How does a binder grip a surface where charged and hydrophobic side chains lie close together? The site considered here, on a HAD-IA family hydrolase from Spirochaetales, mixes arginines and acids with nonpolar helical patches. Covering either kind of surface displaces water, and the new contacts have to repay that cost. All structures and binding outcomes here are computed predictions, not laboratory measurements.

The target sequence is: MKKPISLLALDYGGVVVGFIQDEDLEAMSRLAGLDYPTFTERYWKHRSDFDRDRYTLDEYWQLVTGEKNPPVDALASLDLAGWSRVDRKIIRWAEGLKERGLKLALLSNMATPTYEALQKDEHWPTFFDYYIISGVLKVNKPDGAIYEHLIAVSDTKPSEILFIDDLMRNVQTAQAAGMHAIRYRGMDVLKCILKDEYPSLV

The starting nanobody is: QVQLQESGGGLVQAGGSLRLSCAASGSSSSLSYMGWYRQAPGKEREFVAAIINENRIIYADSVKGRFTISRDNAKNTVYLQMNSLKPEDTAVYYCAVDLDDPDDREYWGQGTQVTVSS

Structure prediction before any mutation:
């Protein structure tokens, strides 16, 4: 017997769009004038704080490059491009569920300037009912507060929410908040899990 | 840090069997996902089989009943027993694993060729 799910929540990076790839980071490192390992270490080191709006766009790139006046617009453009390869299979699936009456939420660790830039992209998914963005809220996954916010704004019981994220820690903390959650590894794997555990969502 | 080595591929006649192995080294962390994928020439890589969190085994429809995935935790190794092989199973087979480390994404092997002759 399958429990009713009334809201699907999706991560953005690594789910709706592909995860940033080595070649994207290599291009940014060349632009920054840093070797790839140094650039990549700093890119990720400061990313969580950037995603919760602890830094402005300029400050983030200053920290990553170590430069007072880095080429912010060019770096930000390459960064945005690295997170822009849309996964149309999961989008079509989510749209189908919305047509069947499910609510949809995007739940993403994303800085406000990134969110604003993505909204101008023609491929930005406009079909979500709720956009839960860490930069806007100043709190990231896996902090419990972001899940509590999703529950509150959507007026949906945690037991009726299915959350899909490519990071295990985010999945585990969503489960601790009482939600259903699946770690994303591509649509083929997701379909197999859905057939077994959530057949109404297939 | 994690290194994956696939083995067990080769040439086999249709109807035959092969057993693939994927040995994981370079980490003391538990594996939360151990999966097999394959890629035929000119096609996209596709899912074959996986073990998720030790207890959940899933298969692609195209291999159900013919392939069996299993693991040996002591050796940090995942196996794919492939029976009743068909020419359509010809591909490079890749293993992929995840750790319980939130900073790790996934690790992929270099692949092993399986060729099924008619």

Residues are numbered sequentially along each chain, not by an antibody scheme. Each mutant is compared with the parent, the best design up to that point.

## Phenylalanine at 53

N53F scores below the parent. The binder's Asn53, in CDR2, only grazes target Met168. An aromatic ring might suit methionine, but the mutant has no reliable pose, so the cause of the loss is unclear.

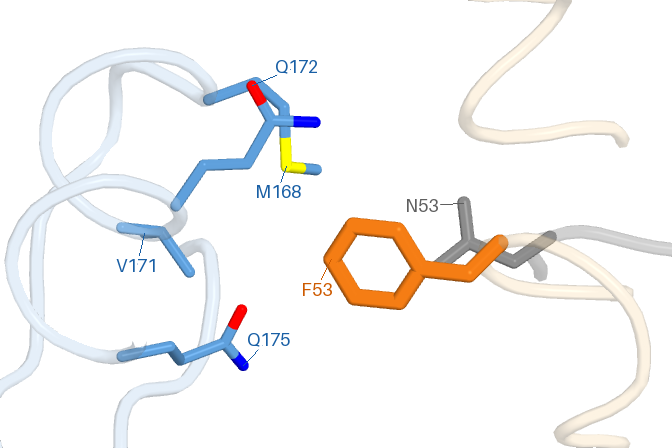
N53F near target Met168 and Gln172, with the old side chain gray, the new one orange and target residues blue. Only one of the repeated predictions is pictured each time, with dashes for its possible hydrogen bonds; the discussion ignores those that don't recur across predictions.

## Alanine at 98

D98A weakens the modelled interaction. In CDR3, Asp98 packs against target Arg183 and Arg185 and forms salt bridges with both. Alanine can make neither bridge, which probably explains why the mutant finds no dependable pose.

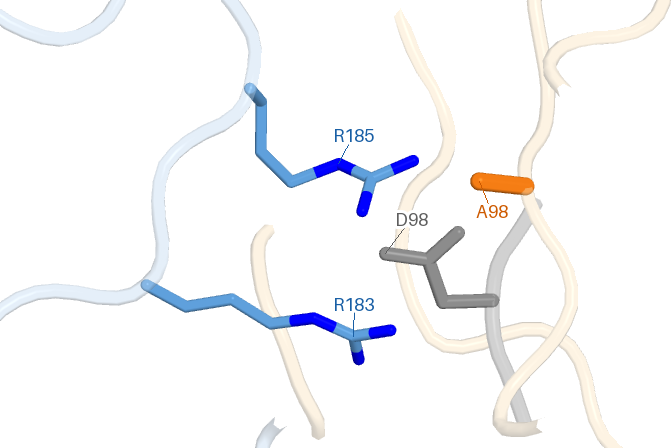
D98A beside target Arg183 and Arg185.

## Methionine at 105

R105M comes out behind in the prediction. Arg105, in CDR3, has no lasting contact with the target, yet replacing it leaves the pose uncertain. The contacts do not explain this.

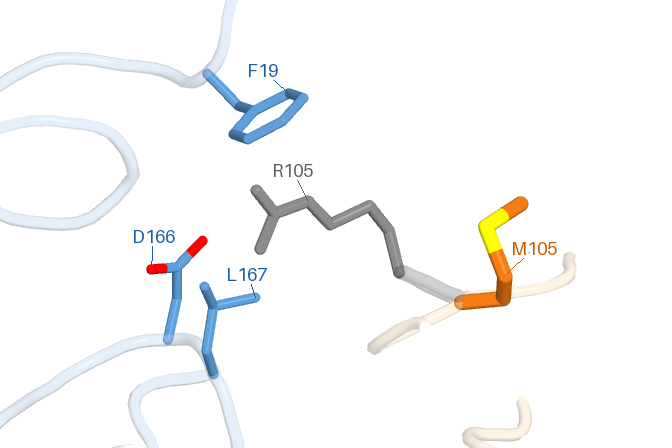
R105M laid onto the parent's pose, near target Phe19, Asp166 and Leu167.

## Isoleucine at 56

With R56I, the modelled interaction gets weaker. Arg56 of CDR2 forms a salt bridge with target Glu197, which a hydrocarbon side chain cannot do. The mutant's placement is unreliable, but the lost charge pair is a likely cause.

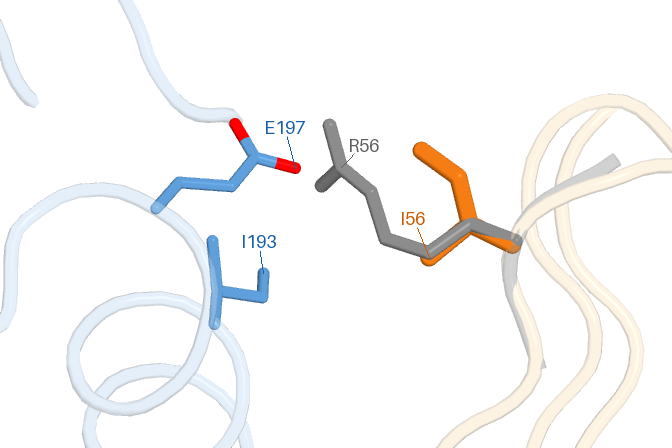
R56I laid onto the parent's pose, near target Ile193 and Glu197.

## Glutamate at 102

P102E scores above the parent and replaces it. Pro102 packs against target Arg169, whereas the glutamate only brushes it. The gains lie further along CDR3: the backbone of Asp104 hydrogen-bonds to target Arg183, and Glu106 packs and pairs with target Arg185. Removing the rigid proline may let the loop settle differently.

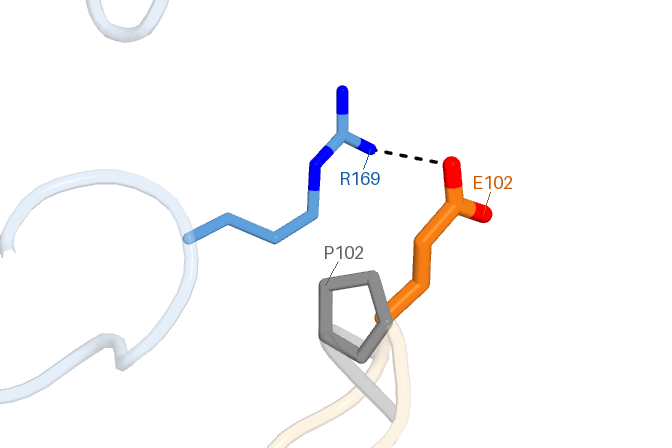
P102E beside target Arg169.

## Positions 53 and 55

N53E/N55G comes out ahead in the prediction, and both mutations are kept. Glu53 rests on target Met168 and forms a salt bridge with target Arg185, while Asp98 loses its packing on that arginine and Glu106 lets go of it. Position 55 makes no steady contact before or after. An acid plausibly suits this basic patch, but the two CDR2 mutations cannot be credited separately.

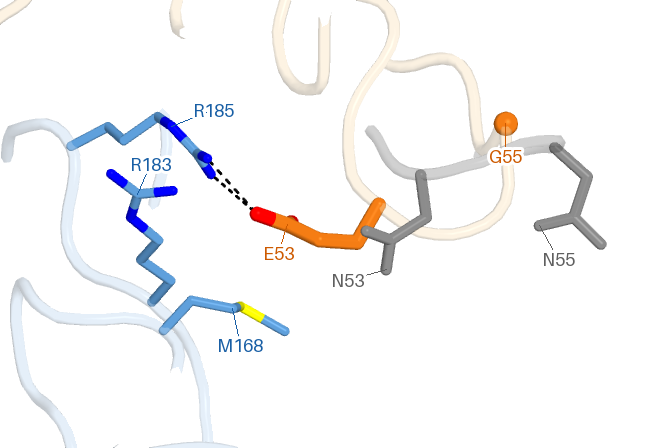
N53E/N55G, with target Met168, Arg183 and Arg185.

## Phenylalanine at 33

Y33F strengthens the modelled interaction and gives the next parent. Both rings at this CDR1 position pack on target Arg185, and the backbone of the binder's Glu102 gains a hydrogen bond to target Arg169. Dropping the hydroxyl may spare the cost of partly burying a polar group.

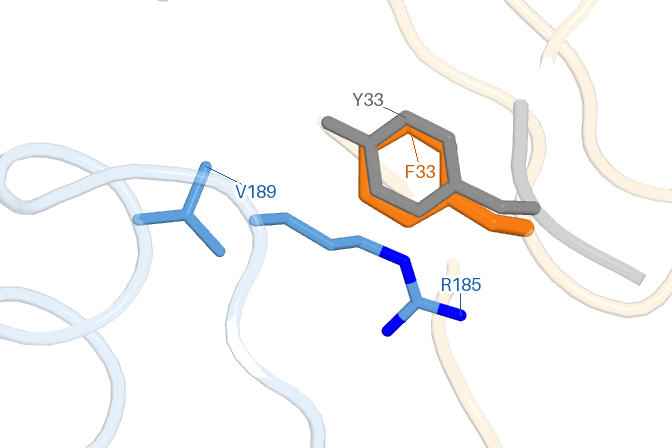
Y33F near target Arg185 and Val189.

## Positions 33 and 100

F33E/D100E scores far below the parent. Glu33 forms salt bridges with target Arg183 and Arg185, but the ring's packing is gone, as are the bridge from Asp98 to Arg185 and the hydrogen bond from Glu102. The binder's Ile52 shifts from target Ile193 to Arg185. Neither acid at 100 makes steady contact, so suspicion falls on position 33, though the pair cannot prove it.

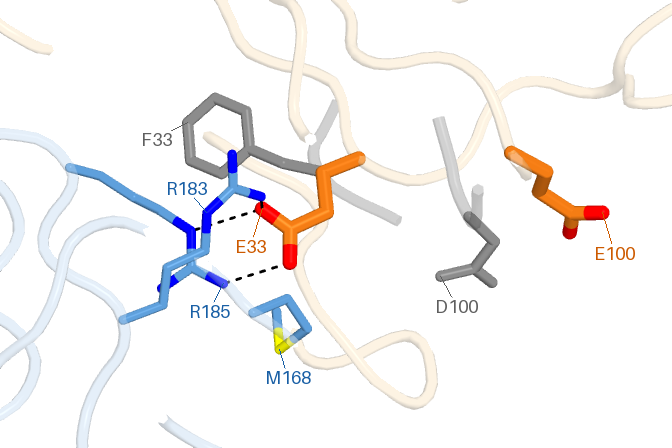
F33E/D100E, with target Met168, Arg183 and Arg185.

## Positions 58 and 98

I58Y/D98E scores level with the parent and is not kept. In CDR2, Ile58 packs on target Cys192, and tyrosine extends that contact to target Ile193 and Asp196. Glu98 preserves both arginine salt bridges, and the binder's Asp104 adds one to target Arg183. Both mutations appear tolerated, although opposing effects could be cancelling.

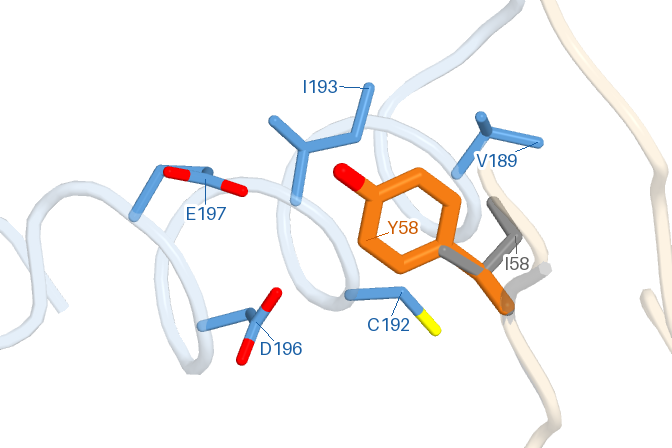
I58Y near target Cys192, Ile193 and Asp196.

## Leucines at 32 and 58

The prediction puts S32L/I58L ahead, making it the parent. Ser32 of CDR1 only skims target Arg183 and Arg185, while leucine packs on target Met168 and Arg183. Leu58 reaches target Ile193 as well as Cys192, and the binder's framework Tyr37 gains a hydrogen bond to Arg185. Both leucines cover more nonpolar surface, so either or both may be responsible.

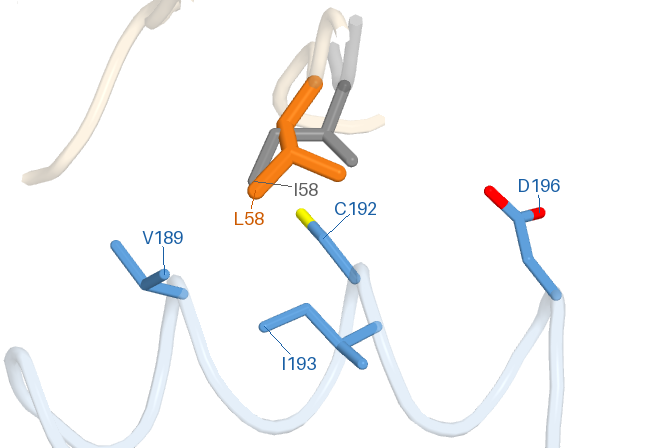
I58L near target Val189, Cys192 and Ile193.

## Aspartate at 33

F33D makes the modelled interaction much weaker. Asp33 pairs with target Arg183 and Arg185 and still packs on the latter, but the binder's Tyr37, Asp98 and Glu106 each lose a contact with Arg185. This single mutation echoes the Glu33 mutant. An acid here probably competes with the binder's other acids, whereas a ring covers the arginine without crowding charges together.

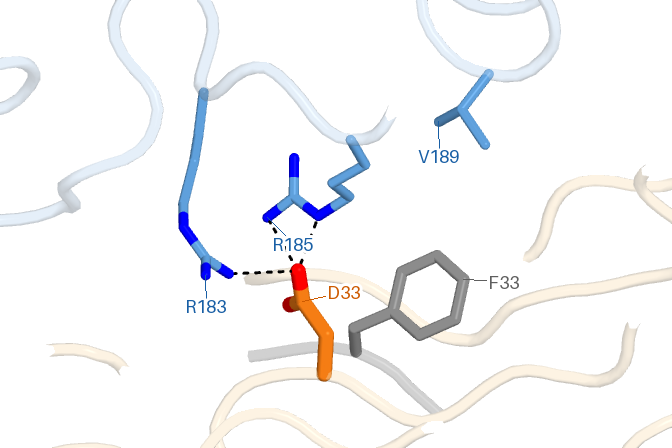
F33D near target Arg183, Arg185 and Val189.

## Glycine at 103

D103G leaves the prediction essentially unchanged, so the parent stays. Asp103, in CDR3, lightly touches target Leu167 and Arg169, and glycine grazes only Leu167. The carboxylate seems to contribute little.

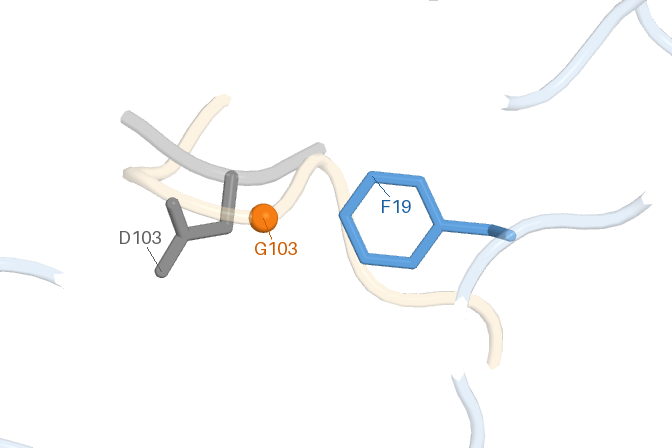
D103G near target Phe19, with the parent laid onto the mutant's pose.

## Isoleucine at 32

L32I scores about the same as the parent and is set aside. Both isomers pack on target Met168 and Arg183, suggesting that the position of the branch matters little.

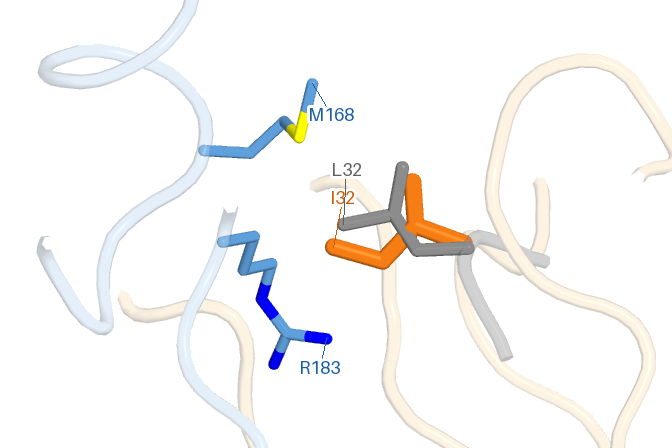
L32I beside target Met168 and Arg183.

## Positions 32 and 59

L32I/Y59D comes out even in the prediction and is not adopted. Here Ile32 keeps its packing on target Arg183 but loses Met168. At CDR2 position 59, tyrosine and aspartate alike only brush target Cys192, which may be why so different a side chain is tolerated.

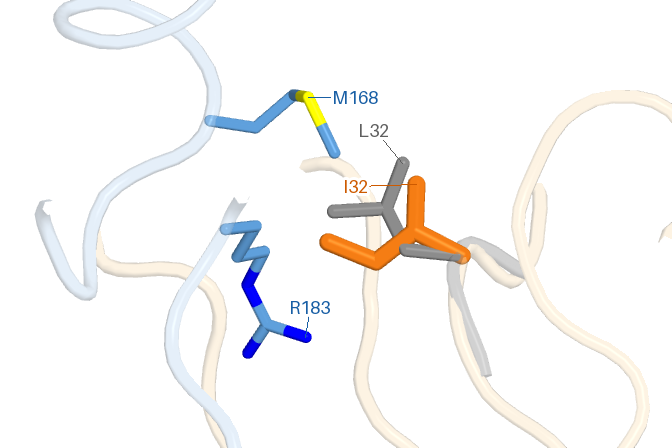
L32I, from the double mutant, with target Met168 and Arg183.

## Tryptophan at 56

R56W falls far behind in the prediction. The parent's Arg56 now forms salt bridges with both target Asp196 and Glu197. Tryptophan still packs on Glu197 but pairs with neither. The binder's Phe33 gains target Val189, while Leu32, Tyr37 and Asp98 lose contacts with the target's arginine pair. Together with R56I, this suggests that hydrophobic bulk cannot replace the positive charge.

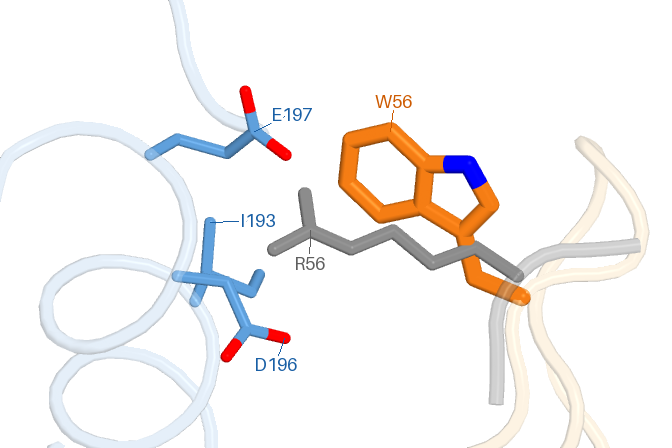
R56W near target Ile193, Asp196 and Glu197.

## Tyrosine at 98

With D98Y, the modelled interaction weakens sharply. Tyrosine packs on target Arg185 but gives up both of the aspartate's salt bridges. The binder's Glu53 picks up a bridge to Arg185, yet Leu32, Tyr37 and Asp104 all lose contacts. Alanine and tyrosine both score lower here while glutamate appears tolerated, which points to the carboxylate as the key feature.

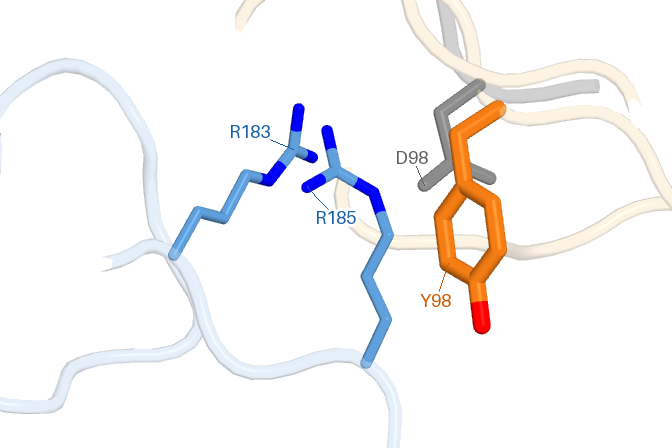
D98Y beside target Arg183 and Arg185.

## Glutamine at 102

E102Q scores on a par with the parent, which is retained. The backbone hydrogen bond to target Arg169 disappears and Gln102 just touches target Leu167, while the binder's Glu53 gains a salt bridge to target Arg183. The earlier benefit at 102 therefore probably owes more to losing proline than to gaining charge.

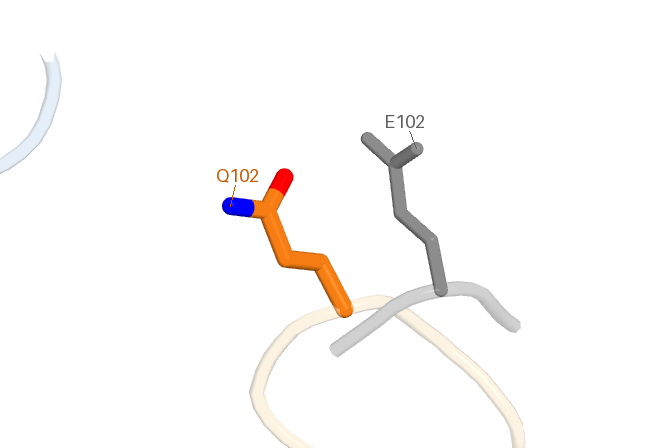
E102Q, with no target residue close enough to be drawn.

## Positions 54 and 103

E54G/D103F scores above the parent and is carried forward. Where Asp103 only grazes target Leu167 and Arg169, phenylalanine packs on target Phe19 and Trp44. The binder's Phe33 also reaches target Val189, and the Asp104 backbone hydrogen-bonds to target Arg183. Position 54, in CDR2, makes no steady contact in either form. The new aromatic cluster is the likelier source of the gain, but glycine could help by reshaping its loop.

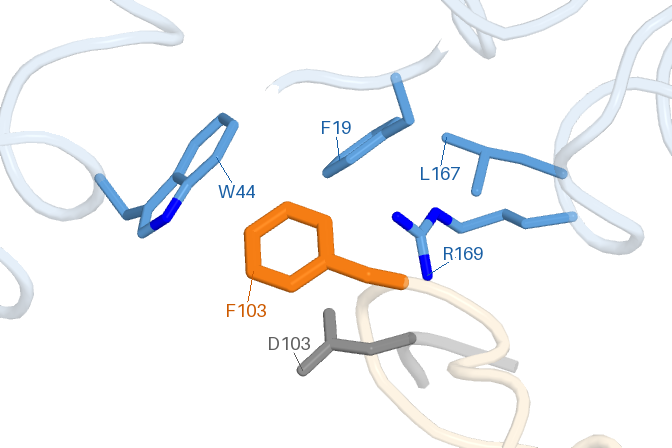
D103F near target Phe19, Trp44, Leu167 and Arg169.

## What the target asks of a binder

The best design carries S32L/Y33F/N53E/E54G/N55G/I58L/P102E/D103F. It scores far above the starting nanobody, and its interface is predicted with confidence.

Its sequence is: QVQLQESGGGLVQAGGSLRLSCAASGSSSSLLFMGWYRQAPGKEREFVAAIIEGGRILYADSVKGRFTISRDNAKNTVYLQMNSLKPEDTAVYYCAVDLDDEFDREYWGQGTQVTVSS

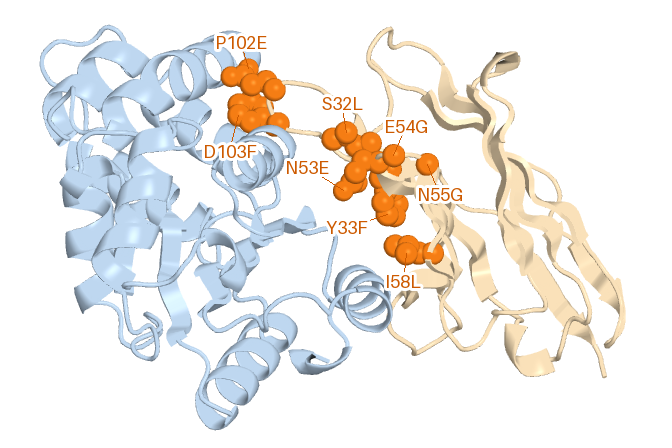
The final complex, with the target pale blue, the binder pale orange and side chains that differ from the start as orange spheres.

The predictions favor two charged anchors: a carboxylate at binder position 98 for target Arg183 and Arg185, and arginine at 56 for target Asp196 and Glu197. The binder's Asp104 and Glu106 reinforce the first. Its framework Asp61 and Glu44 pair with target Lys195 and Lys89 respectively, though none of these four is tested by mutation.

Around the anchors, the predictions favor nonpolar cover: phenylalanine at 33 on target Arg185 and Val189, and leucine or isoleucine at 32 by target Met168 and Arg183. The binder's Phe47, Ile52 and Leu58 line the target helix bearing Cys192 and Ile193. Glu53 on target Met168 and Phe103 on target Phe19 and Trp44 are also favored, although, like the leucines, each arrives with a second mutation. Position 102 does better with glutamate or glutamine than with proline.

The predictions argue against neutralizing either anchor, and against phenylalanine at 53 or methionine at 105. They also argue against an acid at 33, where new salt bridges do not make up for the lost ring.